# Binding a strand and helical surface of NimR

One leucine of NimR, an HTH-type transcriptional regulator from Thermodesulfobacteriota, joins the two halves of this site. Its backbone pairs with a strand of our 64-residue minibinder, while its side chain meets the binder's helix. All structures here are predicted, and every outcome reflects a computed assessment of the interface, not a measurement.

Target sequence: MDVILDMIQALDTAPLQLPVPQDERLLKITAHIIQNPACQRRLDEWGHIIGATSRTLTRLFHKETGMSFSQWRQQARLLEALRQLACGESVTSVAMNLGYDSVSAFVAMFRKNLGSTPGQYFNSPPYK

Starting binder: MPYRYQVDFPIDPHRALRLTVAANSEEAFGLGLPFLMRVAPAVEPAVARGAARRRRAEEEREGQ

A model of the two together, with the target as the first chain:
Amino acid sequence: MDVILDMIQALDTAPLQLPVPQDERLLKITAHIIQNPACQRRLDEWGHIIGATSRTLTRLFHKETGMSFSQWRQQARLLEALRQLACGESVTSVAMNLGYDSVSAFVAMFRKNLGSTPGQYFNSPPYK
Amino acid sequence: MPYRYQVDFPIDPHRALRLTVAANSEEAFGLGLPFLMRVAPAVEPAVARGAARRRRAEEEREGQ
Repeated sequence: MDVILDMIQALDTAPLQLPVPQDERLLKITAHIIQNPACQRRLDEWGHIIGATSRTLTRLFHKETGMSFSQWRQQARLLEALRQLACGESVTSVAMNLGYDSVSAFVAMFRKNLGSTPGQYFNSPPYK
Repeated sequence: MPYRYQVDFPIDPHRALRLTVAANSEEAFGLGLPFLMRVAPAVEPAVARGAARRRRAEEEREGQ
């Protein structure tokens, strides 16, 4: 009986998607974010580095990936967060490693995107 | 996007985690795929351990 598989396919899939752009300038940006998911550099700052306006980068990023730079970076951060949590790092450490201003901001973002808190996801309750 | 790698992990009877990397070029895919390949093997056993632990806990409370 494939009731569990049917329910997974029919109900909720928590998607983390990383559509990687092919534009040479965007590749440099996304390669850096993949290597450094905590990077706080804004898109206008990236523009100065790679020689493009933030308006050009914003439109091209959306055109090629279907999401904003901020959304894309958030996906990359969530992927790395999953890896670190799966490896046993505490929620507090993961939030700090990924450059979030607070643990609560990280937990809220995680729940919004993945449907439950980090502790509920891996059965690793937050320390109190 | 013609270059794509997707993997699903059942979290519980009602949800699955889906990880996807996609790209329109081999070069772009070559940047994203290694990232996903670091993530997915770490995540799969951890999610499976959590699911098994929750199942065992329920069975023990419900009369084994």

That leucine is target Leu18. Binder residues Ala16, Arg18, Thr20 and Ala22 make backbone hydrogen bonds along the target from Asp12 to Val20. On the binder's helix, Phe35 sits among target Leu18, Ile34, Ala76, Leu79 and Glu80, with Leu31 and Val39 on either side. Each step makes substitutions in the current lead, initially this starting design, and is compared with it.

## Step 1: V21M/A28L

V21M/A28L is a much poorer predicted binder, with no reliable placement on the target. In the lead, the binder's strand residue Val21 grazes target Leu18 and Val20, and its helix residue Ala28 rests against Val20. Longer side chains may crowd this meeting of strand and helix.

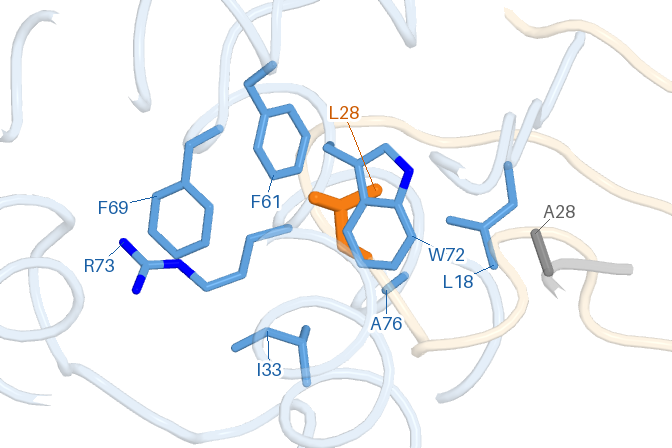
A28L, with the variant laid onto the earlier pose near target Leu18, Phe69 and Trp72; in close-ups the old side chain is gray, the new one orange and the target blue. The close-ups each come from a single predicted structure, whose polar contacts are dashed; only those that persist from model to model count as bonds in the text.

## Step 2: L31I/F35Y

L31I/F35Y gives a poorer predicted binder. Binder Ile31 keeps the leucine's contacts with target Leu27 and Ala31. Tyr35 keeps most of the phenylalanine's packing and hydrogen-bonds to the backbone of target Ala76 and Glu80. Those bonds may not repay burying a hydroxyl, though the isoleucine could also be responsible.

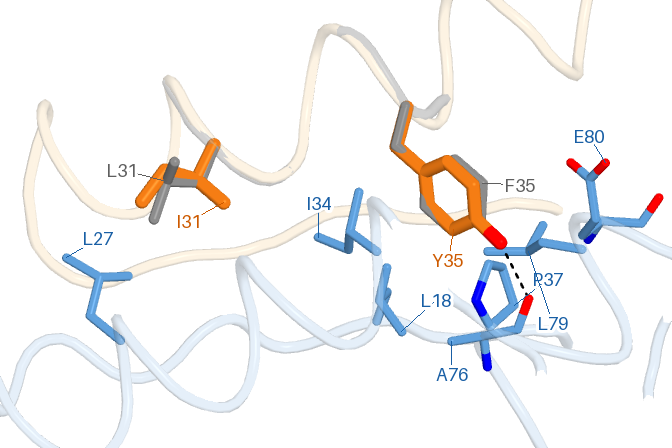
L31I/F35Y with target Leu18, Leu27, Ile34, Ala76, Leu79 and Glu80.

## Step 3: A16D/A23V

With A16D/A23V, the design is a far poorer predicted binder and cannot be docked with confidence. Both binder positions lie on the pairing strand: Ala16 bonds to the backbone of target Asp12 and Ala14, and Ala23 brushes Val20. An aspartate beside Asp12 could be repelled, but the valine's effect is not separable.

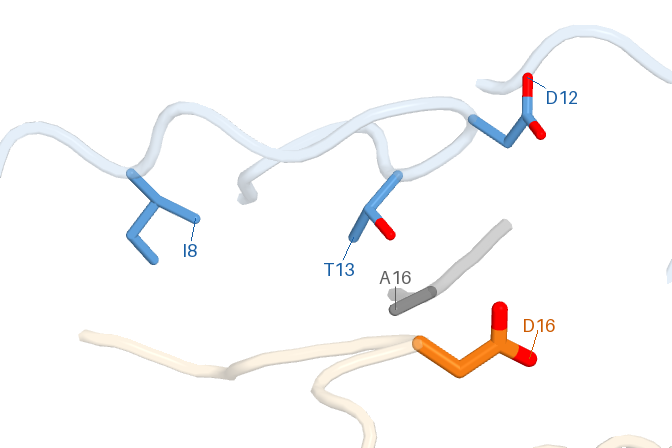
A16D with target Ile8, Asp12 and Thr13.

## Step 4: P13K/A23K

P13K/A23K makes a much poorer predicted binder, whose position is uncertain. Binder Pro13 has no consistent target contact and Ala23 only a marginal one, so the contacts explain little. The proline may help shape the loop leading into the pairing strand.

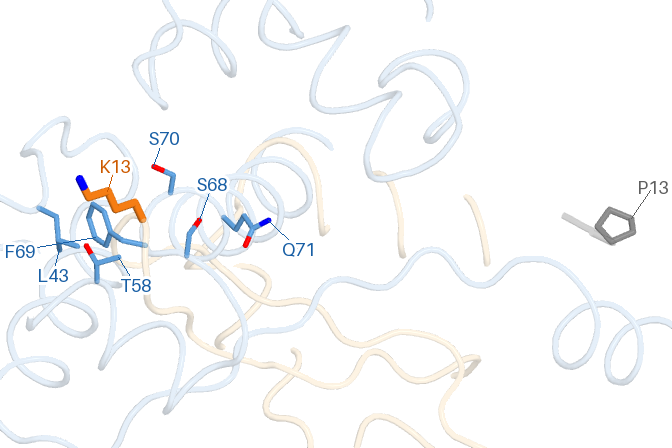
P13K, with the variant laid onto the earlier pose near target Ser68, Phe69 and Gln71.

## Step 5: S25Q/G32T

The S25Q/G32T variant is a far poorer predicted binder, lacking a dependable binding mode. The binder's loop residue Ser25 lightly touches target Gln22, and Gly32 in its helix lies near Val20 and Ile34. Threonine may not fit where glycine lets the helix approach closely, and its β-branching is unfavorable in helices.

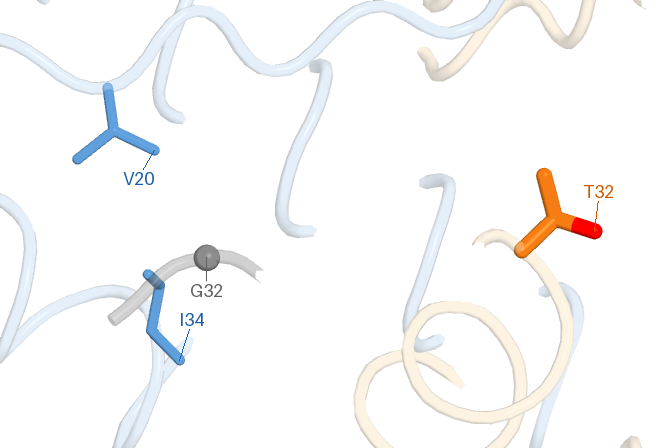
G32T, with the variant laid onto the earlier pose near target Val20 and Ile34.

## Step 6: H14Y/V39Y

H14Y/V39Y yields a much poorer predicted binder that the model cannot place securely. Binder His14, in a loop, only skims target Leu11 and Asp12, whereas Val39 lies against Leu79 and Arg83. A tyrosine at 39 may be too large for the gap between the helices.

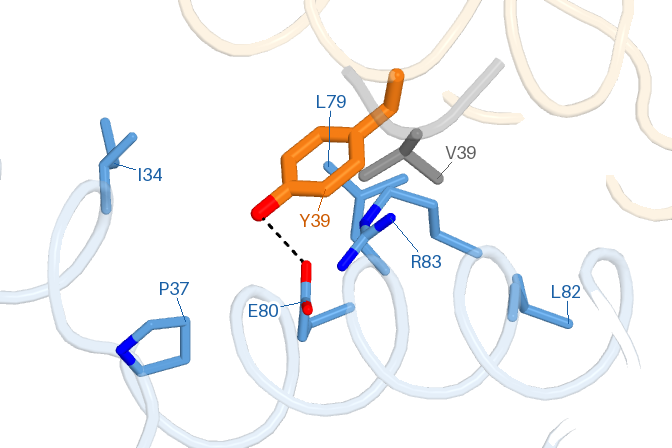
V39Y with target Leu79, Glu80, Leu82 and Arg83.

## Step 7: R15Q/R54K

R15Q/R54K is a poorer predicted binder. Arg15, at the start of the binder's pairing strand, hydrogen-bonds to target Ser116; the shorter glutamine loses that bond and merely grazes Asp12. Late in the helix, Lys54 keeps a faint contact with target Gln120 but not those with Tyr121 and Asn123. Binder Val39 also leaves target Arg83. The lost hydrogen bond plausibly contributes.

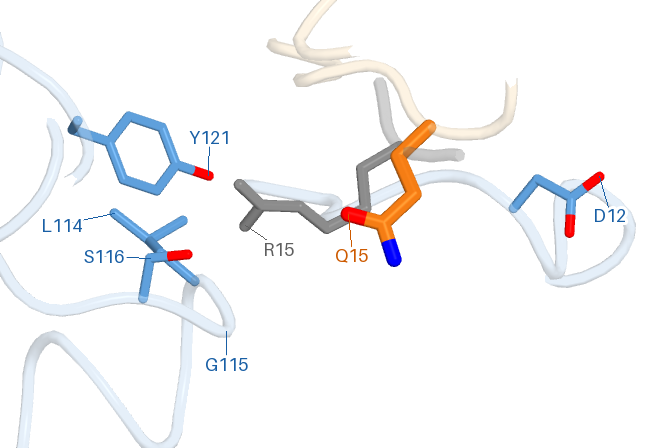
R15Q with target Asp12, Ser116 and Tyr121.

## Step 8: D12Y/L31A

As a predicted binder, D12Y/L31A is about level with the current lead, which stays. Binder position 12 makes no lasting target contact with either side chain. Alanine at binder position 31 gives up the packing on target Leu27 and Ala31, only brushing Leu27 and Ile34. That packing seems dispensable, unless the tyrosine compensates indirectly.

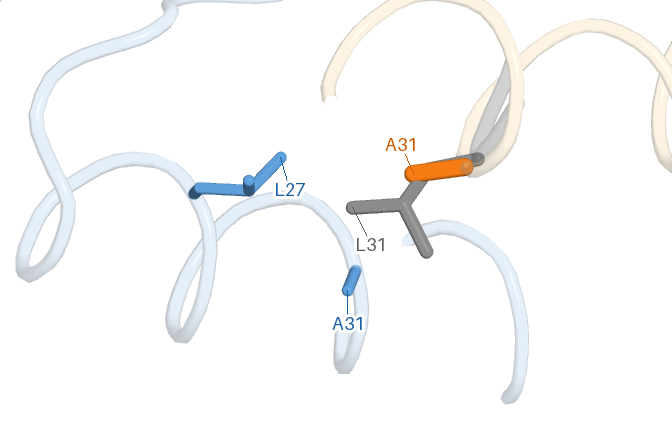
L31A with target Leu27 and Ala31.

## Step 9: R18L/F35Y

R18L/F35Y produces a much poorer predicted binder with no trustworthy pose. In the lead, binder Arg18 leans on target Thr13 and pairs with the backbone of Ala14 and Leu16, while Phe35 anchors the helix. Tyr35 still docks in step 2, which casts suspicion on replacing the arginine with a hydrophobic residue.

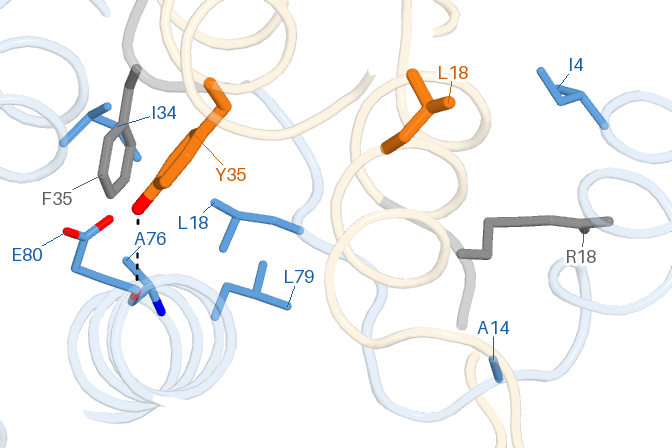
R18L/F35Y with target Ala14, Leu18, Ile34, Ala76 and Leu79.

## Step 10: F35L/V39L

Introducing F35L/V39L leaves a far poorer predicted binder. Binder Leu35 reaches target Ile34 and Leu79 but loses Leu18, Ala76 and Glu80. Leu39 keeps target Arg83 and trades Leu79 for Leu82, while binder Val43 moves from Leu82 to Phe122. Leucine seems to underfill the ring's pocket, and the helix contacts rearrange.

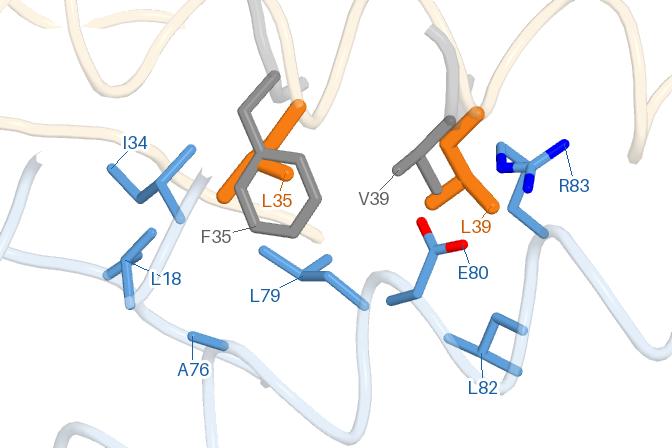
F35L/V39L with target Leu18, Ile34, Leu79, Leu82 and Arg83.

## Step 11: A28L/L31M

A28L/L31M is a much poorer predicted binder, and its docking is unresolved. Both substitutions lengthen side chains early in the binder's helix, where Ala28 meets target Val20 and Leu31 meets Leu27 and Ala31. A28L also appears in step 1, suggesting limited room beside Val20, though it is never tested alone.

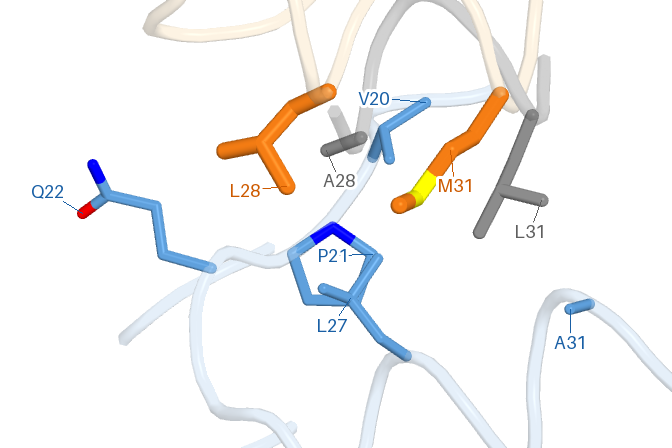
A28L/L31M with target Val20, Gln22, Leu27 and Ala31.

## Step 12: D12P/R18E

D12P/R18E comes out as a poorer predicted binder. Binder Pro12 remains off the interface, and Glu18 preserves the arginine's backbone pairing and contact with target Thr13. However, binder Arg15 exchanges its Ser116 hydrogen bond for packing on target Gly115, and Val39 loses Arg83. A long polar residue can apparently sustain the pairing; the cost could come from reversed charge or from proline's backbone constraint.

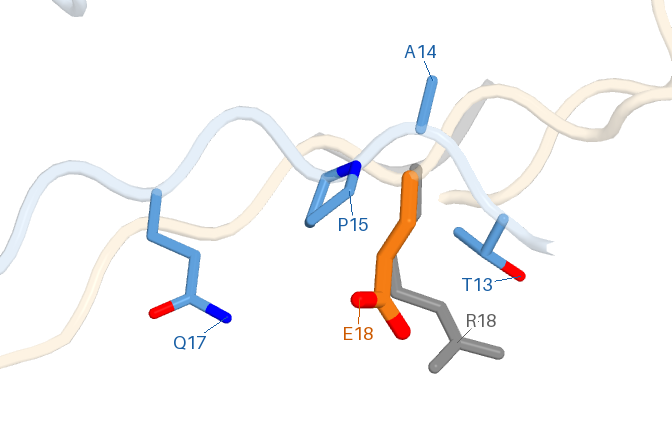
R18E with target Thr13, Ala14, Pro15 and Gln17.

## Step 13: L19W/N24K

With L19W/N24K we get a far poorer predicted binder. On the binder's strand, Trp19 adds target Leu78 and Leu82 to the leucine's partners, Leu16 and Leu79. In the following loop, Lys24 settles against target Gln22. Other binder contacts shift: Leu17 swaps target Leu82 for Leu16, Leu31 swaps Leu27 for Val20, Leu36 gains Leu79, and Arg15 loses Ser116. The indole may win its contacts by displacing its neighbors.

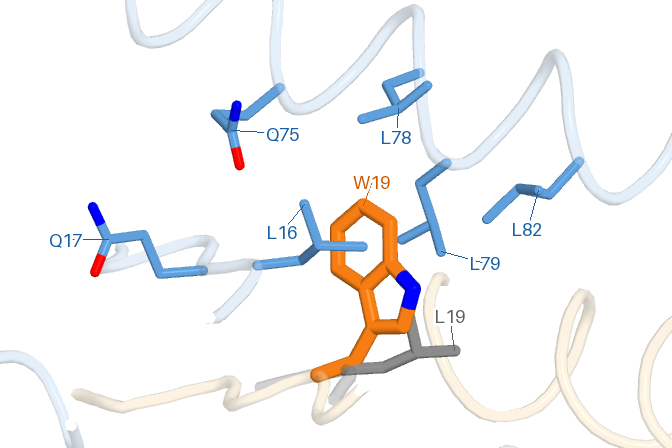
L19W with target Leu16, Leu78, Leu79 and Leu82.

## Step 14: R18L/R49F

R18L/R49F is a much poorer predicted binder, for which no convincing complex emerges. Binder Arg49, in the helix, barely reaches target Ala86, whereas Arg18 lies within the paired strand. The result echoes step 9 and again points toward R18L, although a largely exposed phenylalanine could carry its own cost.

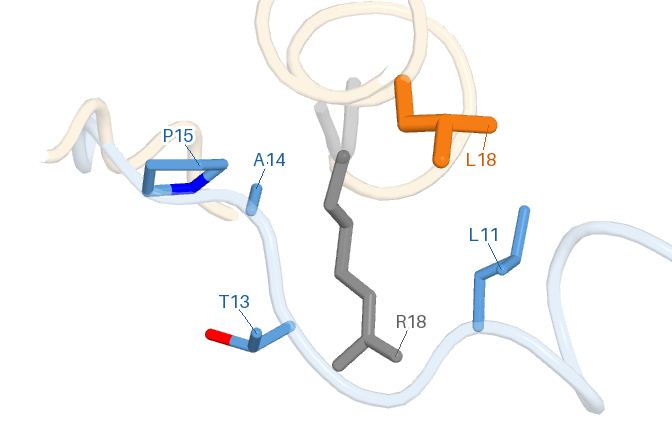
R18L with target Leu11, Thr13, Ala14 and Pro15.

## Step 15: R18H/L19Y

The pair R18H/L19Y gives a far poorer predicted binder. Binder His18 loses the backbone pairing and the Thr13 contact, only grazing target Leu16. Tyr19 retains target Leu16 and Leu79, but binder Leu17 moves from Leu82 and Tyr121 to Leu114, and Arg15 loses Ser116. This part of the strand appears to slip, and either ring could be the cause.

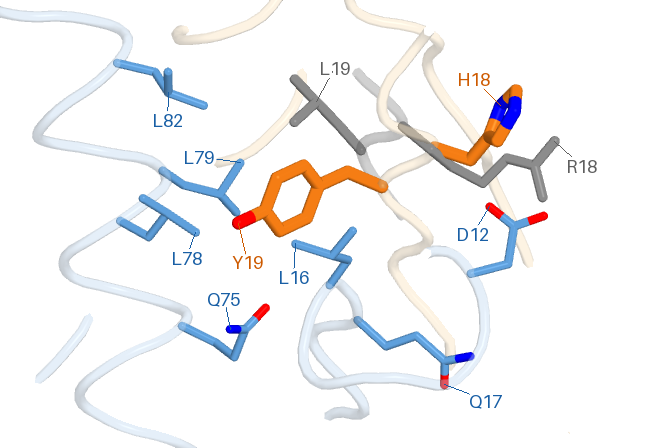
R18H/L19Y with target Leu16, Gln17, Leu79 and Leu82.

## Step 16: R18A/V39F

R18A/V39F makes a much poorer predicted binder, without a credible placement. Alanine removes most of the binder side chain that lies over target Thr13, and phenylalanine adds bulk where Val39 meets Leu79 and Arg83. Either could be enough, since both positions also figure in earlier losses.

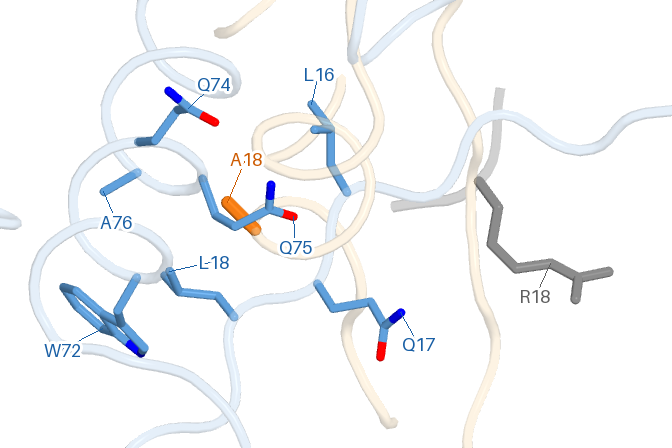
R18A, with the variant laid onto the earlier pose near target Leu16, Gln17, Leu18 and Gln75.

## Step 17: T20S/A22S

T20S/A22S is a better predicted binder and becomes the current lead. Both serines preserve the strand's backbone bonds, Ser20 to target Leu16 and Leu18, and Ser22 to Leu18 and Val20. Binder Leu31 loses target Leu27, a contact step 8 suggests is expendable. Small polar side chains may suit this stretch, but the contacts do not explain the gain.

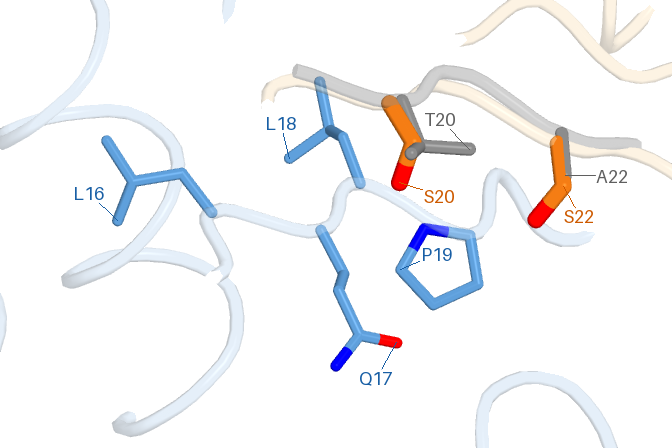
T20S/A22S with target Leu16, Gln17, Leu18 and Pro19.

## Step 18: N24D/F35W

Against the new lead, N24D/F35W is a far poorer predicted binder. Binder Asp24 brushes target Val20 and Gln22 as the asparagine does, and Trp35 keeps the phenylalanine's partners. Only binder Leu31's contact with target Thr30 disappears. These contacts hardly account for the drop; strain from the larger ring or the added charge might.

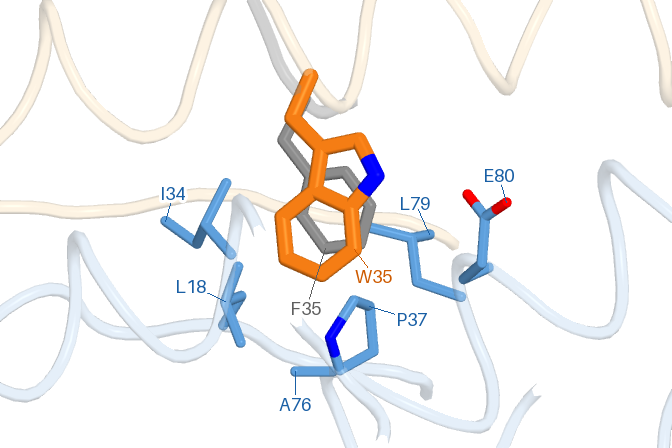
F35W with target Leu18, Ile34, Ala76, Leu79 and Glu80.

## Step 19: A16S/P41D

A16S/P41D gives a better predicted binder and is carried forward. Binder Ser16 gives up the alanine's packing on target Leu11, keeps the backbone pairing with Asp12 and Ala14, and adds a hydrogen bond to Thr13. Position 41 has no persistent target contact, but removing proline may relax the binder's helix. Along that helix, Leu36 gains target Leu79, Arg49 bonds to the Ala86 backbone, and Arg53 bonds to Asn123. Binder Leu19 loses Leu79, and Val39 loses Arg83. Either substitution, or both, could underlie the gain.

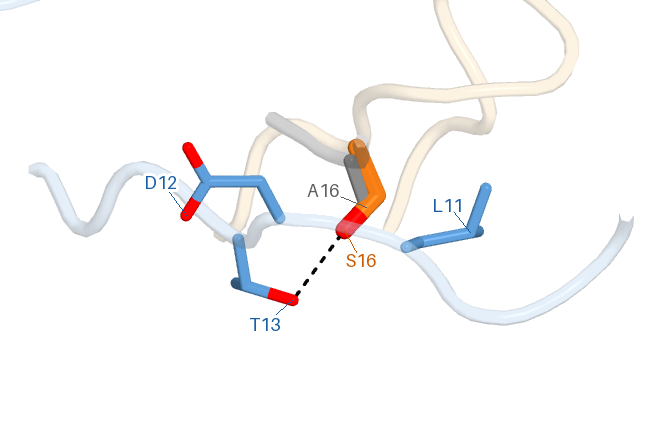
A16S with target Leu11, Asp12 and Thr13.

## The final design: A16S/T20S/A22S/P41D

The best design combines steps 17 and 19. It is a far better predicted binder than the start, with a confidently modelled interface.

Final binder: MPYRYQVDFPIDPHRSLRLSVSANSEEAFGLGLPFLMRVADAVEPAVARGAARRRRAEEEREGQ

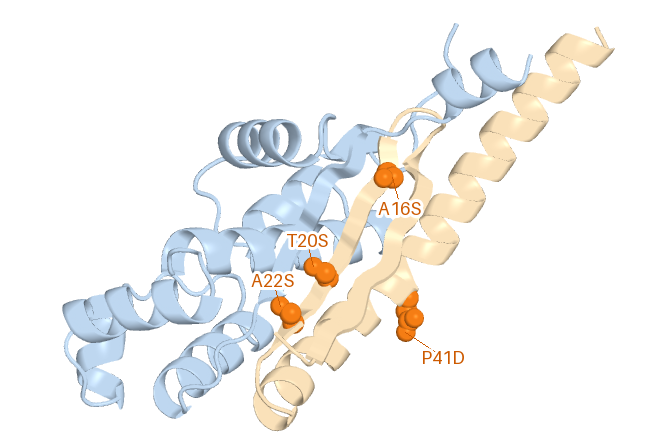
The final complex, with the target pale blue, the binder pale orange and side chains that differ from the start as orange spheres.

## What NimR wants from a binder

The predictions favor a strand paired with target Asp12 through Val20, using binder positions 16, 18, 20 and 22. Serine suits 16, 20 and 22, and arginine fares best at 18. Binder Arg15 reaches target Ser116 and Ser124, while leucines at 17 and 19 cover target Leu16.

On the binder's helix, they favor phenylalanine at 35, in the pocket of target Leu18, Ile34, Ala76, Leu79 and Glu80. Small residues at 28 and 32 and valine at 39 accompany it, while 31 seems less demanding. Farther along, the final model places binder Val43, Ala46 and Val47 against target Phe122, with Arg49 and Arg53 supplying hydrogen bonds, in a helix without proline at 41.

The predictions argue against aromatics at binder position 19, extra bulk at 23, 28, 32 or 39, aspartate at 16, and the replacements tried for Arg15, Arg18 and Phe35. Because every substitution comes paired with another, these preferences for individual positions remain inferences.